# Predicted effects of sequence changes in a 90-residue minibinder against ribosomal-protein-alanine N-acetyltransferase from Bacillales

Target sequence: MDQYKIKLMNDHDARIIAKWAYEAPYDFYNMENDPEDLEELLDSEARKDAYYSVFDEQNRLIGFFCFDEQIETVEIGLGMRPDLTGKGAGEAFLNAGLSFAQEKFKKPHFSLAVATFNKRALKVYERAGFEIEETVMVKTNGGVYPFYSMVLTEEKA

Starting design: SVSLSDLRALADRIKGNPGSEPIREMMRALRALSEEADRVKKKDEAAVHRILYQFQKVINAFFRDQGLKRRDFRAFMKMSREHLQEILAS

Co-folded model of the target and the binder:
């Protein structure tokens, strides 16, 4: 039984998520470090139907997903509330988003990018079945950083 | 359908250049995939999906290499998807 509720993100949740701050070295992912992504998050017209809030059974905001539907792939952005990270919940959180996206978009592939230093997230993604497709250099956070581009291929049920 | 003129229009919007060689390289790759798509039997679903995936990869690599965000061009991405699907269905 899924313990997560996934709903289209509203402005209230977006403003909360925009202020999330992580402990080093994961403060790399703070939304303020990428003004273009921050602007998209805070603008309901720019978010449209791509951003989703995630709640627990007690209706507390615990994370978000962003889905970018492509020709054969759904590209996933995600984040858990900072105080919940590093506690073994990442795979269950990710799988809830994957199940939701599979039902909604029905694409044969999921993709995501993870900074190469983030070995914690890499392990979570690998356990969920993602595989590294390539290493790409990404202009973000005022610099250029290496990311793994990872792909998961859906199998027919 | 996604045509070469649609992709050239996108490229012109993003920049003029001296950087026109990356655009020409993208156009050559997409043209080759379009020619391959013309030879694929529509009932060969695996080949259709492979071509669609490769087309997606070429476009994504161009945006990444140029420092462009797909979200700033969502209308083009939607149009591109619909046009390519029409080509492969016809």
């Amino acid at each position: 039984m899924d313990q997560y509720k996934i709903k289209l993100m509203n402005d209230h949740d977006a403003r909360i998520i925009a202020k999330w701050a992580y402990e080093a070295p994961y403060d790399f992912y703070n939304m303020e470090n990428d003004p273009e992504d921050l602007e998209e998050l805070l603008d309901s017209e720019a978010r449209k139907d791509a951003y989703y809030s995630v709640f627990d059974e007690q209706n507390r905001l615990i994370g978000f997903f962003c889905f970018d539907e492509q020709i054969e792939t759904v590209e996933i952005g995600l984040g858990m509330r900072p105080d919940l990270t590093g506690k073994g919940a990442g795979e269950a959180f990710l799988n809830a988003g994957l199940s939701f996206a599979q039902e909604k978009f029905k694409k044969p592939h999921f993709s995501l990018a993870v900074a190469t230093f983030n070995k914690r997230a890499l392990k979570v993604y690998e356990r969920a079945g993602f595989e590294i497709e390539e290493t790409v250099m990404v202009k973000t956070n005022g610099g250029v950083y290496p990311f793994y581009s990872m792909v998961l291929t859906e199998e027919k049920a | 359908s996604v045509s070469l003129s649609d992709l050239r229009a996108l490229a012109d919007r993003i920049k003029g250049n001296p950087g026109s060689e990356p655009i020409r390289e993208m156009m050559r790759a997409l043209r080759a995939l379009s020619e391959e798509a013309d030879r694929v039997k529509k009932k060969d679903e695996a080949a259709v999906h492979r071509i669609l995936y490769q087309f997606q990869k070429v476009i994504n690599a161009f945006f990444r290499d140029q420092g462009l965000k797909r979200r700033d061009f969502r209308a083009f991405m939607k149009m591109s998807r619909e046009h390519l699907q029409e080509i492969l269905a016809s």

The structures, and the effect of each sequence change on binding, are inferred from structure prediction; nothing here is measured.

## Arg64Tyr, Arg70Ala and Arg74Leu

The binder with Arg64Tyr, Arg70Ala and Arg74Leu is predicted to be a much weaker hit than the starting design, which stays the best design so far. Before the swaps, Arg64 on helix 3 lies against target Val136, and Arg70 on helix 4 forms a salt bridge with target Asp68; Arg74 has no steady contact. The variant yields no dependable binding arrangement. Losing the positive charge opposite Asp68 may contribute, but the three swaps cannot be separated.

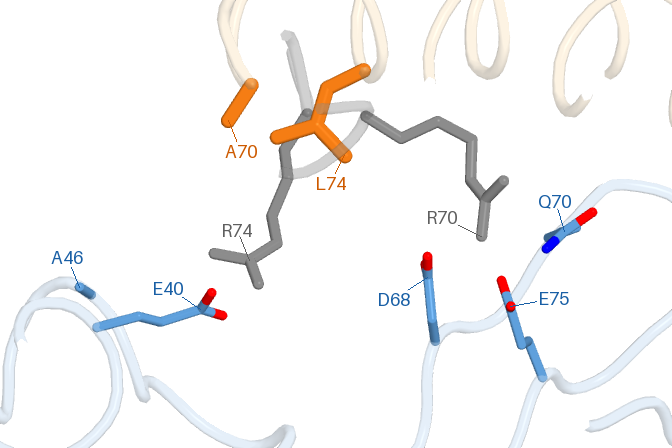
Close-up of Arg70Ala and Arg74Leu, the variant laid onto the earlier design's pose, with the old side chains in gray, the new ones in orange and target residues Glu40, Ala46, Asp68, Gln70 and Glu75 in blue. Throughout, dashed lines are the polar contacts of just the one model drawn; the text goes by what most predictions agree on, which may be fewer bonds.

## Asn60Pro

The predicted effect of Asn60Pro on binding is strongly unfavorable, and the starting design is kept. Asn60 sits on helix 3 and hydrogen-bonds to target Gln70. With proline there, the model no longer places the binder with confidence. Proline fits poorly within a helix and has no polar side chain, so both the helix and the Gln70 contact probably suffer.

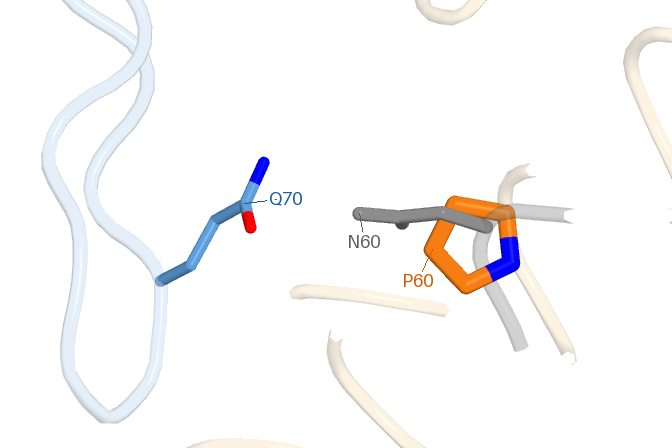
Close-up of Asn60Pro with target residue Gln70.

## Ser3Arg, Leu52Arg and Gln85Asp

Ser3Arg, Leu52Arg and Gln85Asp together on the target: a probable large improvement. All three swaps are carried forward. Leu52, on helix 3, rests against target Ile71 and Glu72. Arg52 keeps both contacts and adds a salt bridge with Glu72 and a hydrogen bond to the backbone of Ile71, despite lying near the like-charged target Lys107. Residues 3 and 85 have no steady target contact before or after. The pose also shifts, bringing binder Arg74 into a salt bridge with target Asp68. The new charge pairing at Glu72 is a plausible reason, though this variant alone does not isolate it.

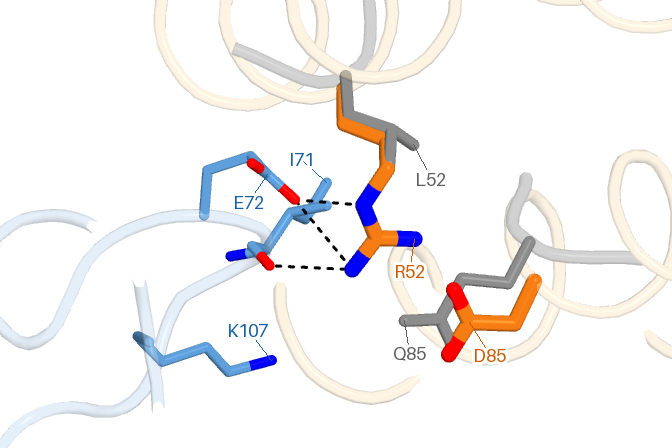
Close-up of Leu52Arg and Gln85Asp with target residues Ile71, Glu72 and Lys107.

## Arg52Glu, Gln56Arg and Arg81His

The binder with Arg52Glu, Gln56Arg and Arg81His is predicted to be a much weaker hit than the best design so far, which is unchanged. Arg52 pairs with target Glu72. Gln56, also on helix 3, hydrogen-bonds to Thr73 and to the backbone of target residues 71 to 73. Arg81, on helix 4, hydrogen-bonds to the backbone of Glu69. The variant has no reliable pose. Glutamate at position 52 would face Glu72 with like charge, a likely but not isolated source of trouble.

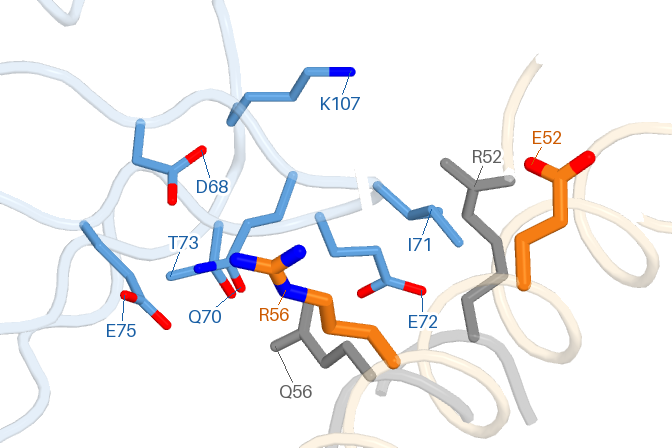
Close-up of Gln56Arg and Arg52Glu with target residues Asp68, Gln70, Ile71, Glu72, Thr73, Glu75 and Lys107.

## Arg81Ser

The predicted effect of Arg81Ser on binding is null, so Arg81 stays. The arginine touches target Glu69, Gln70 and Ile71 and hydrogen-bonds to the Glu69 backbone; the much shorter serine only grazes Ile71. Binder Tyr53 gains a contact with target Glu133. The contacts lost at position 81 seem to matter less than their number suggests.

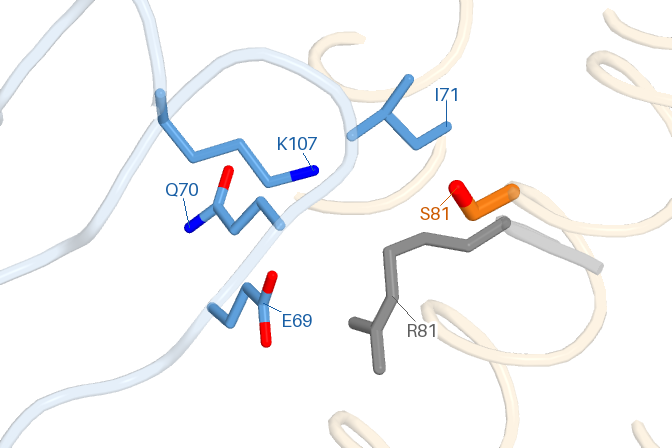
Close-up of Arg81Ser with target residues Glu69, Gln70, Ile71 and Lys107.

## Gln56Trp, Ser80Ala and Arg81Gln

Gln56Trp, Ser80Ala and Arg81Gln on the target: a probable large impairment, with nothing carried forward. Trp56 still hydrogen-bonds to Gln70 and Thr73 and reaches target Ser111 and Val151, but the hydrogen bonds to the target backbone disappear. Residue 80 grazes Ile71 either way, and Gln81 keeps only Ile71. The pose shifts, and Arg52 loses its hydrogen bond to the Ile71 backbone. Bulky tryptophan may displace the helix, though the swaps are not separated.

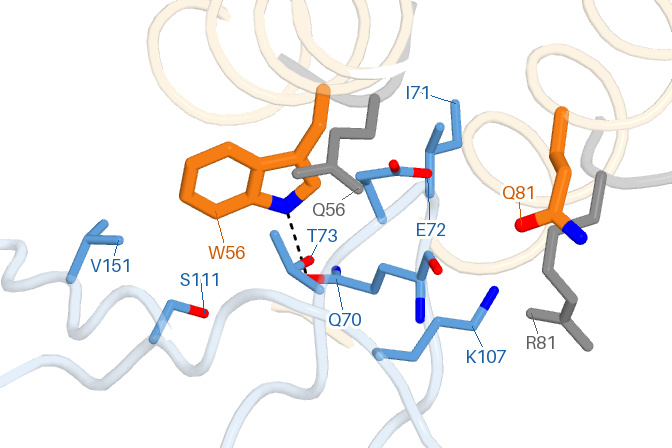
Close-up of Gln56Trp and Arg81Gln with target residues Gln70, Ile71, Glu72, Thr73, Lys107, Ser111 and Val151.

## Arg74Tyr

The binder with Arg74Tyr is predicted to be a weaker hit than the best design so far, which keeps its arginine. Arg74, on helix 4, forms salt bridges with target Glu40 and Asp68. Tyr74 has no steady target contact, and nearby Arg81 loses its contact with Glu69. Tyrosine carries no positive charge to answer the two acids, which probably explains the loss.

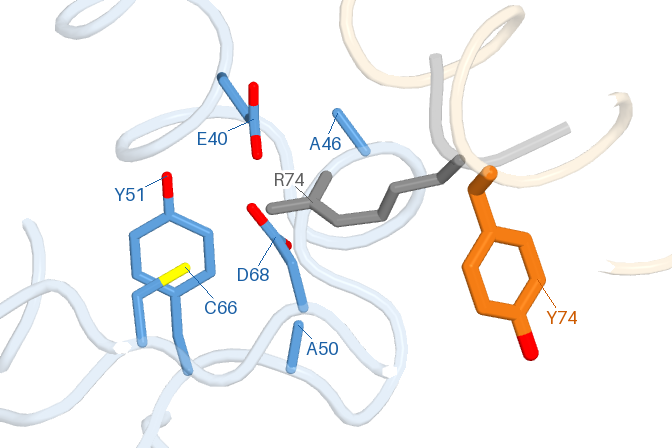
Close-up of Arg74Tyr with target residues Glu40, Ala46, Ala50, Tyr51, Cys66 and Asp68.

## Arg52Leu

The predicted effect of Arg52Leu on binding is strongly unfavorable, and Arg52 is retained. This swap restores the starting residue while Ser3Arg and Gln85Asp remain. Leu52 still touches Ile71 and Glu72 but loses the salt bridge and the backbone hydrogen bond. The pose shifts, and Arg74 loses its salt bridges with Glu40 and Asp68. Arginine's charge therefore appears important here, beyond simple contact with Ile71.

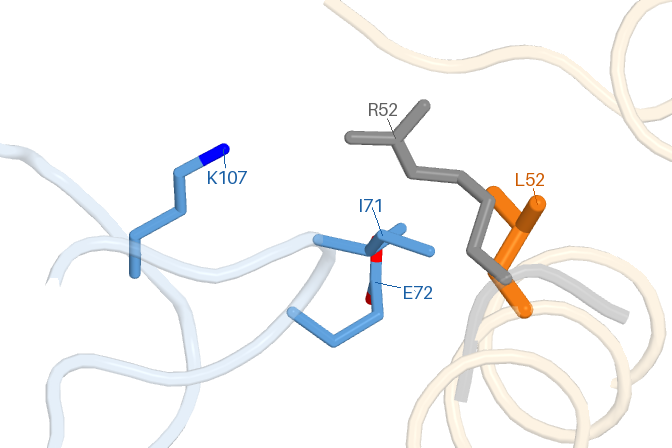
Close-up of Arg52Leu with target residues Ile71, Glu72 and Lys107.

## Arg81Met

Arg81Met on the target: a probable large impairment, so Arg81 stays again. Methionine is long but uncharged and nonpolar, and the variant has no trustworthy pose. Since Arg81Ser is predicted to be neutral, loss of the arginine contacts alone does not explain this result. A nonpolar side chain beside Glu69 and Gln70 may be the poorer fit, but the contacts do not settle it.

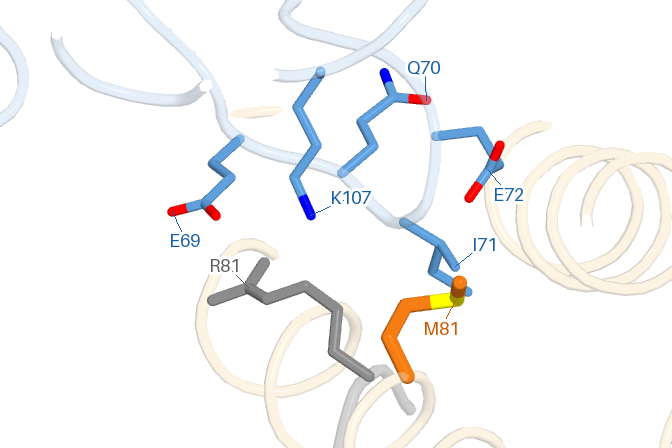
Close-up of Arg81Met, the variant laid onto the earlier design's pose, with target residues Glu69, Gln70, Ile71, Glu72 and Lys107.

## His49Tyr, Arg70Glu and Arg81Pro

The binder with His49Tyr, Arg70Glu and Arg81Pro is predicted to be a much weaker hit than the best design so far, which is unchanged. His49, on helix 3, hydrogen-bonds to target Glu72 and His109, while Arg70 forms salt bridges with Glu40 and Asp68. No dependable pose remains. Glutamate at position 70 would set negative charge against those acids, and proline at position 81 is poorly suited to a helix; either could contribute.

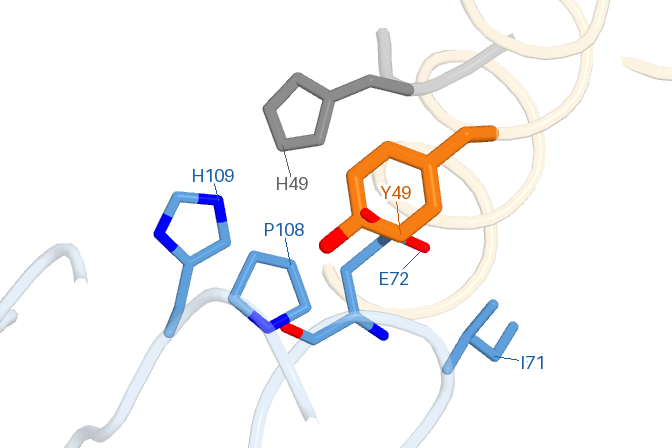
Close-up of His49Tyr, the variant laid onto the earlier design's pose, with target residues Ile71, Glu72, Pro108 and His109.

## Arg64Lys, Met77Ile and Leu84Tyr

The predicted effect of Arg64Lys, Met77Ile and Leu84Tyr on binding is strongly unfavorable, and none is kept. Lys64 loses the contact with target Val136. On helix 4, Ile77 keeps Ile71 but loses Gln70, and Tyr84 no longer touches Ile71. Reduced contact around Ile71 is a plausible cause, but no single swap can be blamed.

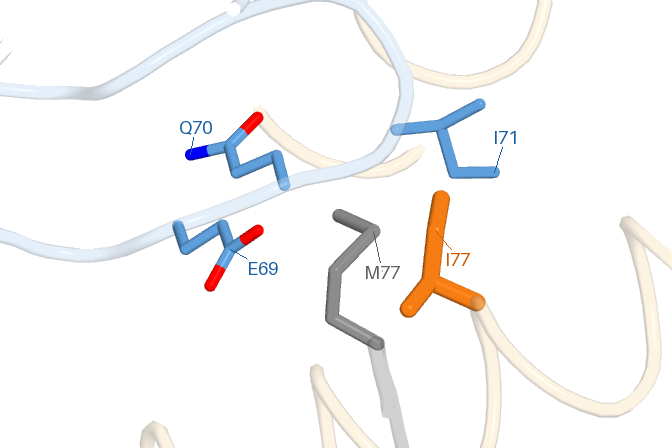
Close-up of Met77Ile with target residues Glu69, Gln70 and Ile71.

## Phe73Lys

Phe73Lys on the target: a probable improvement, and the lysine is carried forward with the three earlier swaps. Phe73, on helix 4, lies against target Gln70. Lys73 gives up that contact for a salt bridge with target Glu75, and Arg81 gains one with Glu69. Positive charge probably suits this acidic surface better than an aromatic ring.

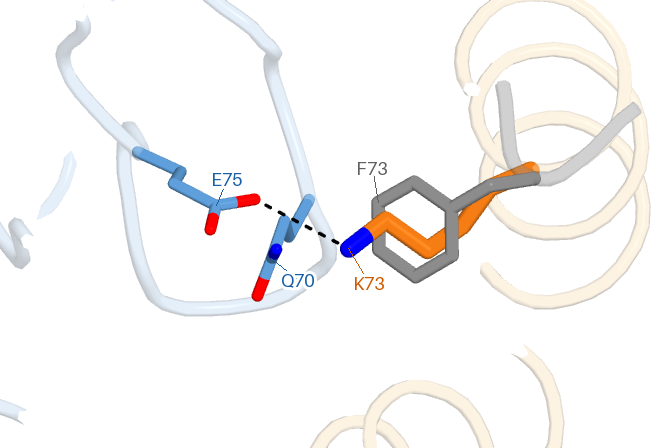
Close-up of Phe73Lys with target residues Gln70 and Glu75.

## Asn60His, Arg70Lys and Arg74Phe

The binder with Asn60His, Arg70Lys and Arg74Phe is predicted to be a much weaker hit than the best design so far, which is unchanged. His60 trades its hydrogen bond with Gln70 for one with Glu75. Lys70 replaces the Asp68 salt bridge with one to Asp37 and loses a hydrogen bond to Tyr51. Phe74 still touches Asp68 but loses the salt bridges to Glu40 and Asp68. Missing charge at position 74 is a likely contributor, in keeping with Arg74Tyr.

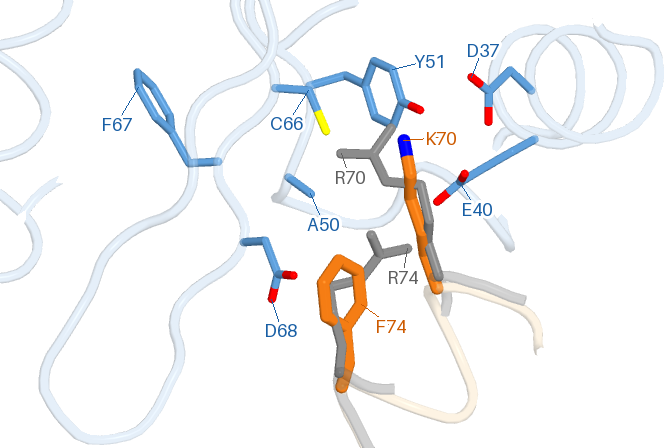
Close-up of Arg74Phe and Arg70Lys with target residues Asp37, Glu40, Ala50, Tyr51, Cys66, Phe67 and Asp68.

## His49Arg

The predicted effect of His49Arg on binding is null, and His49 stays. Histidine hydrogen-bonds to target Glu72, whereas Arg49 only brushes it. Elsewhere, binder Arg71 gains a salt bridge with target Asp43. That gain may offset the loss.

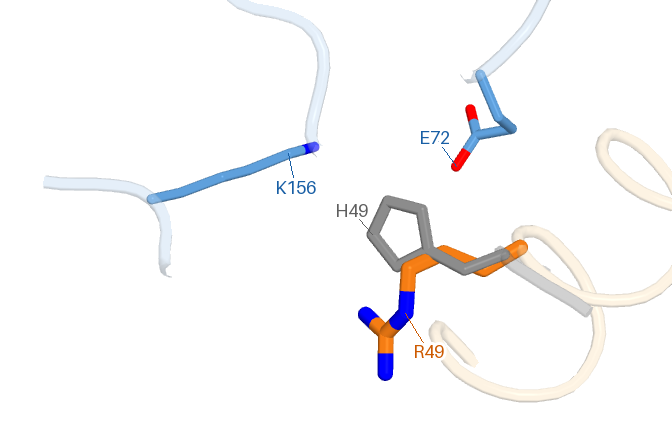
Close-up of His49Arg with target residues Glu72 and Lys156.

## Arg52Phe, Tyr53Glu and Lys73Glu

Arg52Phe, Tyr53Glu and Lys73Glu on the target: a probable large impairment, with no swap retained. Arg52 and Lys73 pair with target Glu72 and Glu75, while Tyr53 touches Glu72 and His109 and hydrogen-bonds to Glu133. The variant has no reliable pose. The swaps remove two positive charges and add two negative ones near target acids, so repulsion is a reasonable inference for the set.

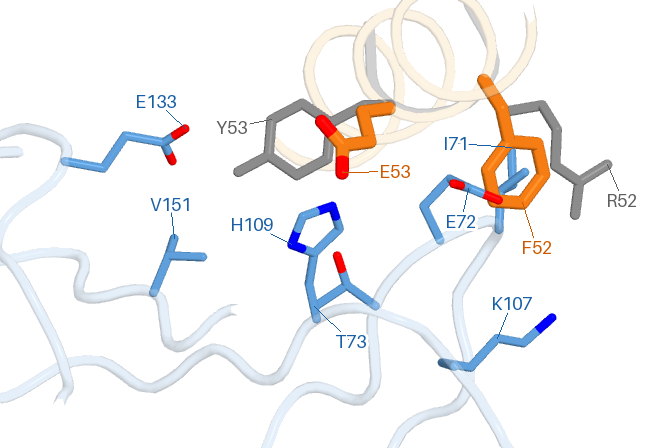
Close-up of Arg52Phe and Tyr53Glu, the variant laid onto the earlier design's pose, with target residues Ile71, Glu72, Thr73, Lys107, His109, Glu133 and Val151.

## Phe55Tyr, Lys57Leu and Lys73Gln

The binder with Phe55Tyr, Lys57Leu and Lys73Gln is predicted to be a weaker hit than the best design so far, which is unchanged. Residue 55, on helix 3, touches Ile71 in both forms. Leu57 loses a marginal contact with target Glu133 and Glu134, and Gln73 loses the salt bridge with Glu75. Lost positive charge is the likeliest reason, but the shares of positions 57 and 73 are unresolved.

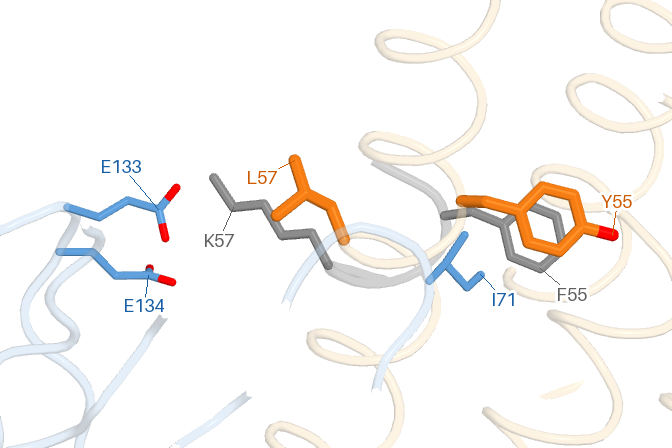
Close-up of Phe55Tyr and Lys57Leu with target residues Ile71, Glu133 and Glu134.

## Phe55Tyr

The predicted effect of Phe55Tyr on binding is null, and Phe55 stays. Both aromatic residues rest against target Ile71, so the added hydroxyl appears to change little. The weakening of the preceding variant therefore probably comes from Lys57Leu, Lys73Gln or both.

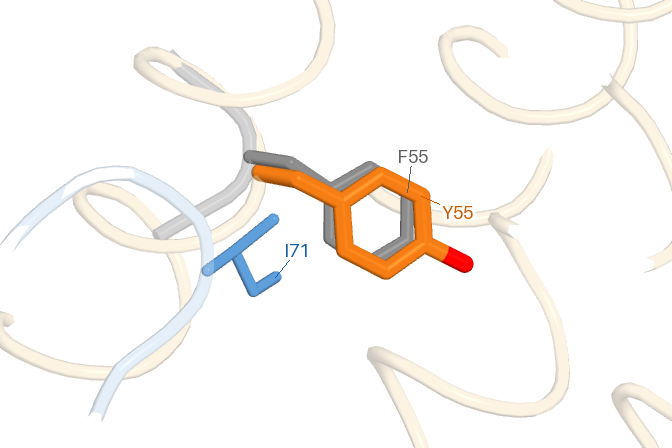
Close-up of Phe55Tyr with target residue Ile71.

## Gln56Asn, Arg71Leu and Met77Tyr

Gln56Asn, Arg71Leu and Met77Tyr on the target: a probable large impairment, so none is carried forward. The shorter Asn56 loses its hydrogen bonds to Thr73, side chain and backbone alike, but keeps others. Leu71 only skims target Ala46 and Lys48, and Tyr77 still touches Gln70 and Ile71. Arg74 also loses its salt bridge with Asp68. These losses fit the prediction, without showing which swap drives it.

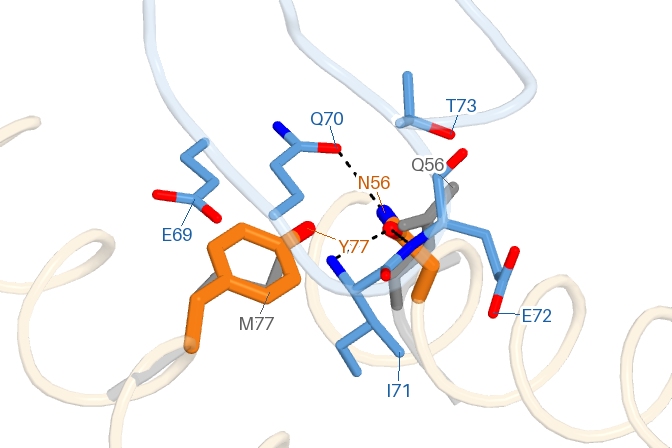
Close-up of Gln56Asn and Met77Tyr with target residues Glu69, Gln70, Ile71, Glu72 and Thr73.

## The best design overall

The best design is the one carrying Ser3Arg, Leu52Arg, Gln85Asp and Phe73Lys. It is predicted to be a far stronger hit than the starting design.

Final design: SVRLSDLRALADRIKGNPGSEPIREMMRALRALSEEADRVKKKDEAAVHRIRYQFQKVINAFFRDQGLKRRDKRAFMKMSREHLDEILAS

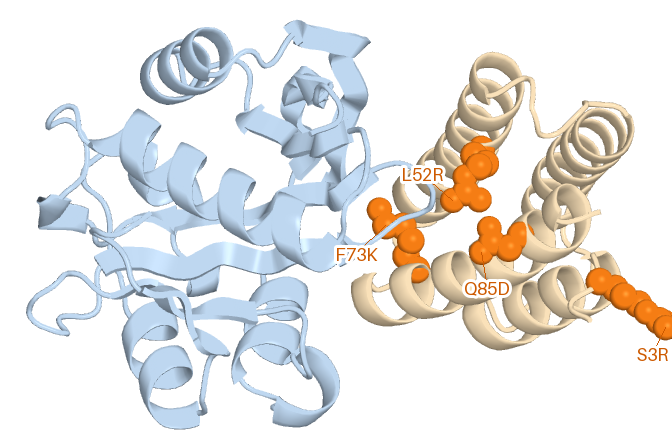
The whole final complex, with the target in pale blue, the binder in pale orange and the side chains that differ from the start as orange spheres.

## What this target wants from a binder

The predictions favor a positively charged binder surface facing the target's acids. Position 52 has the clearest case: arginine pairs with Glu72, and returning to leucine is strongly unfavorable. Lysine at position 73, opposite Glu75, and arginine at position 74, opposite Glu40 and Asp68, are also supported by single swaps. Arginine at position 70 looks useful near the same acids, but every change there comes with others.

Around Ile71, the predictions favor keeping Met77 and Leu84, though neither is tested alone; position 55 accepts phenylalanine or tyrosine. Gln56 appears valuable for its hydrogen bonds along target residues 71 to 73, since arginine, tryptophan and asparagine all appear in much weaker variants, always in company. Position 49 tolerates histidine or arginine. Position 81 tolerates serine but not methionine, a difference the contacts do not fully explain.

What to avoid is proline at position 60 and, more tentatively, at position 81, both within helices. Negative charge at positions 52, 70 and 73 also looks unwise beside the target's acids, though it is tried only in combination. The contributions of Ser3Arg and Gln85Asp remain unknown, as neither residue shows a steady target contact.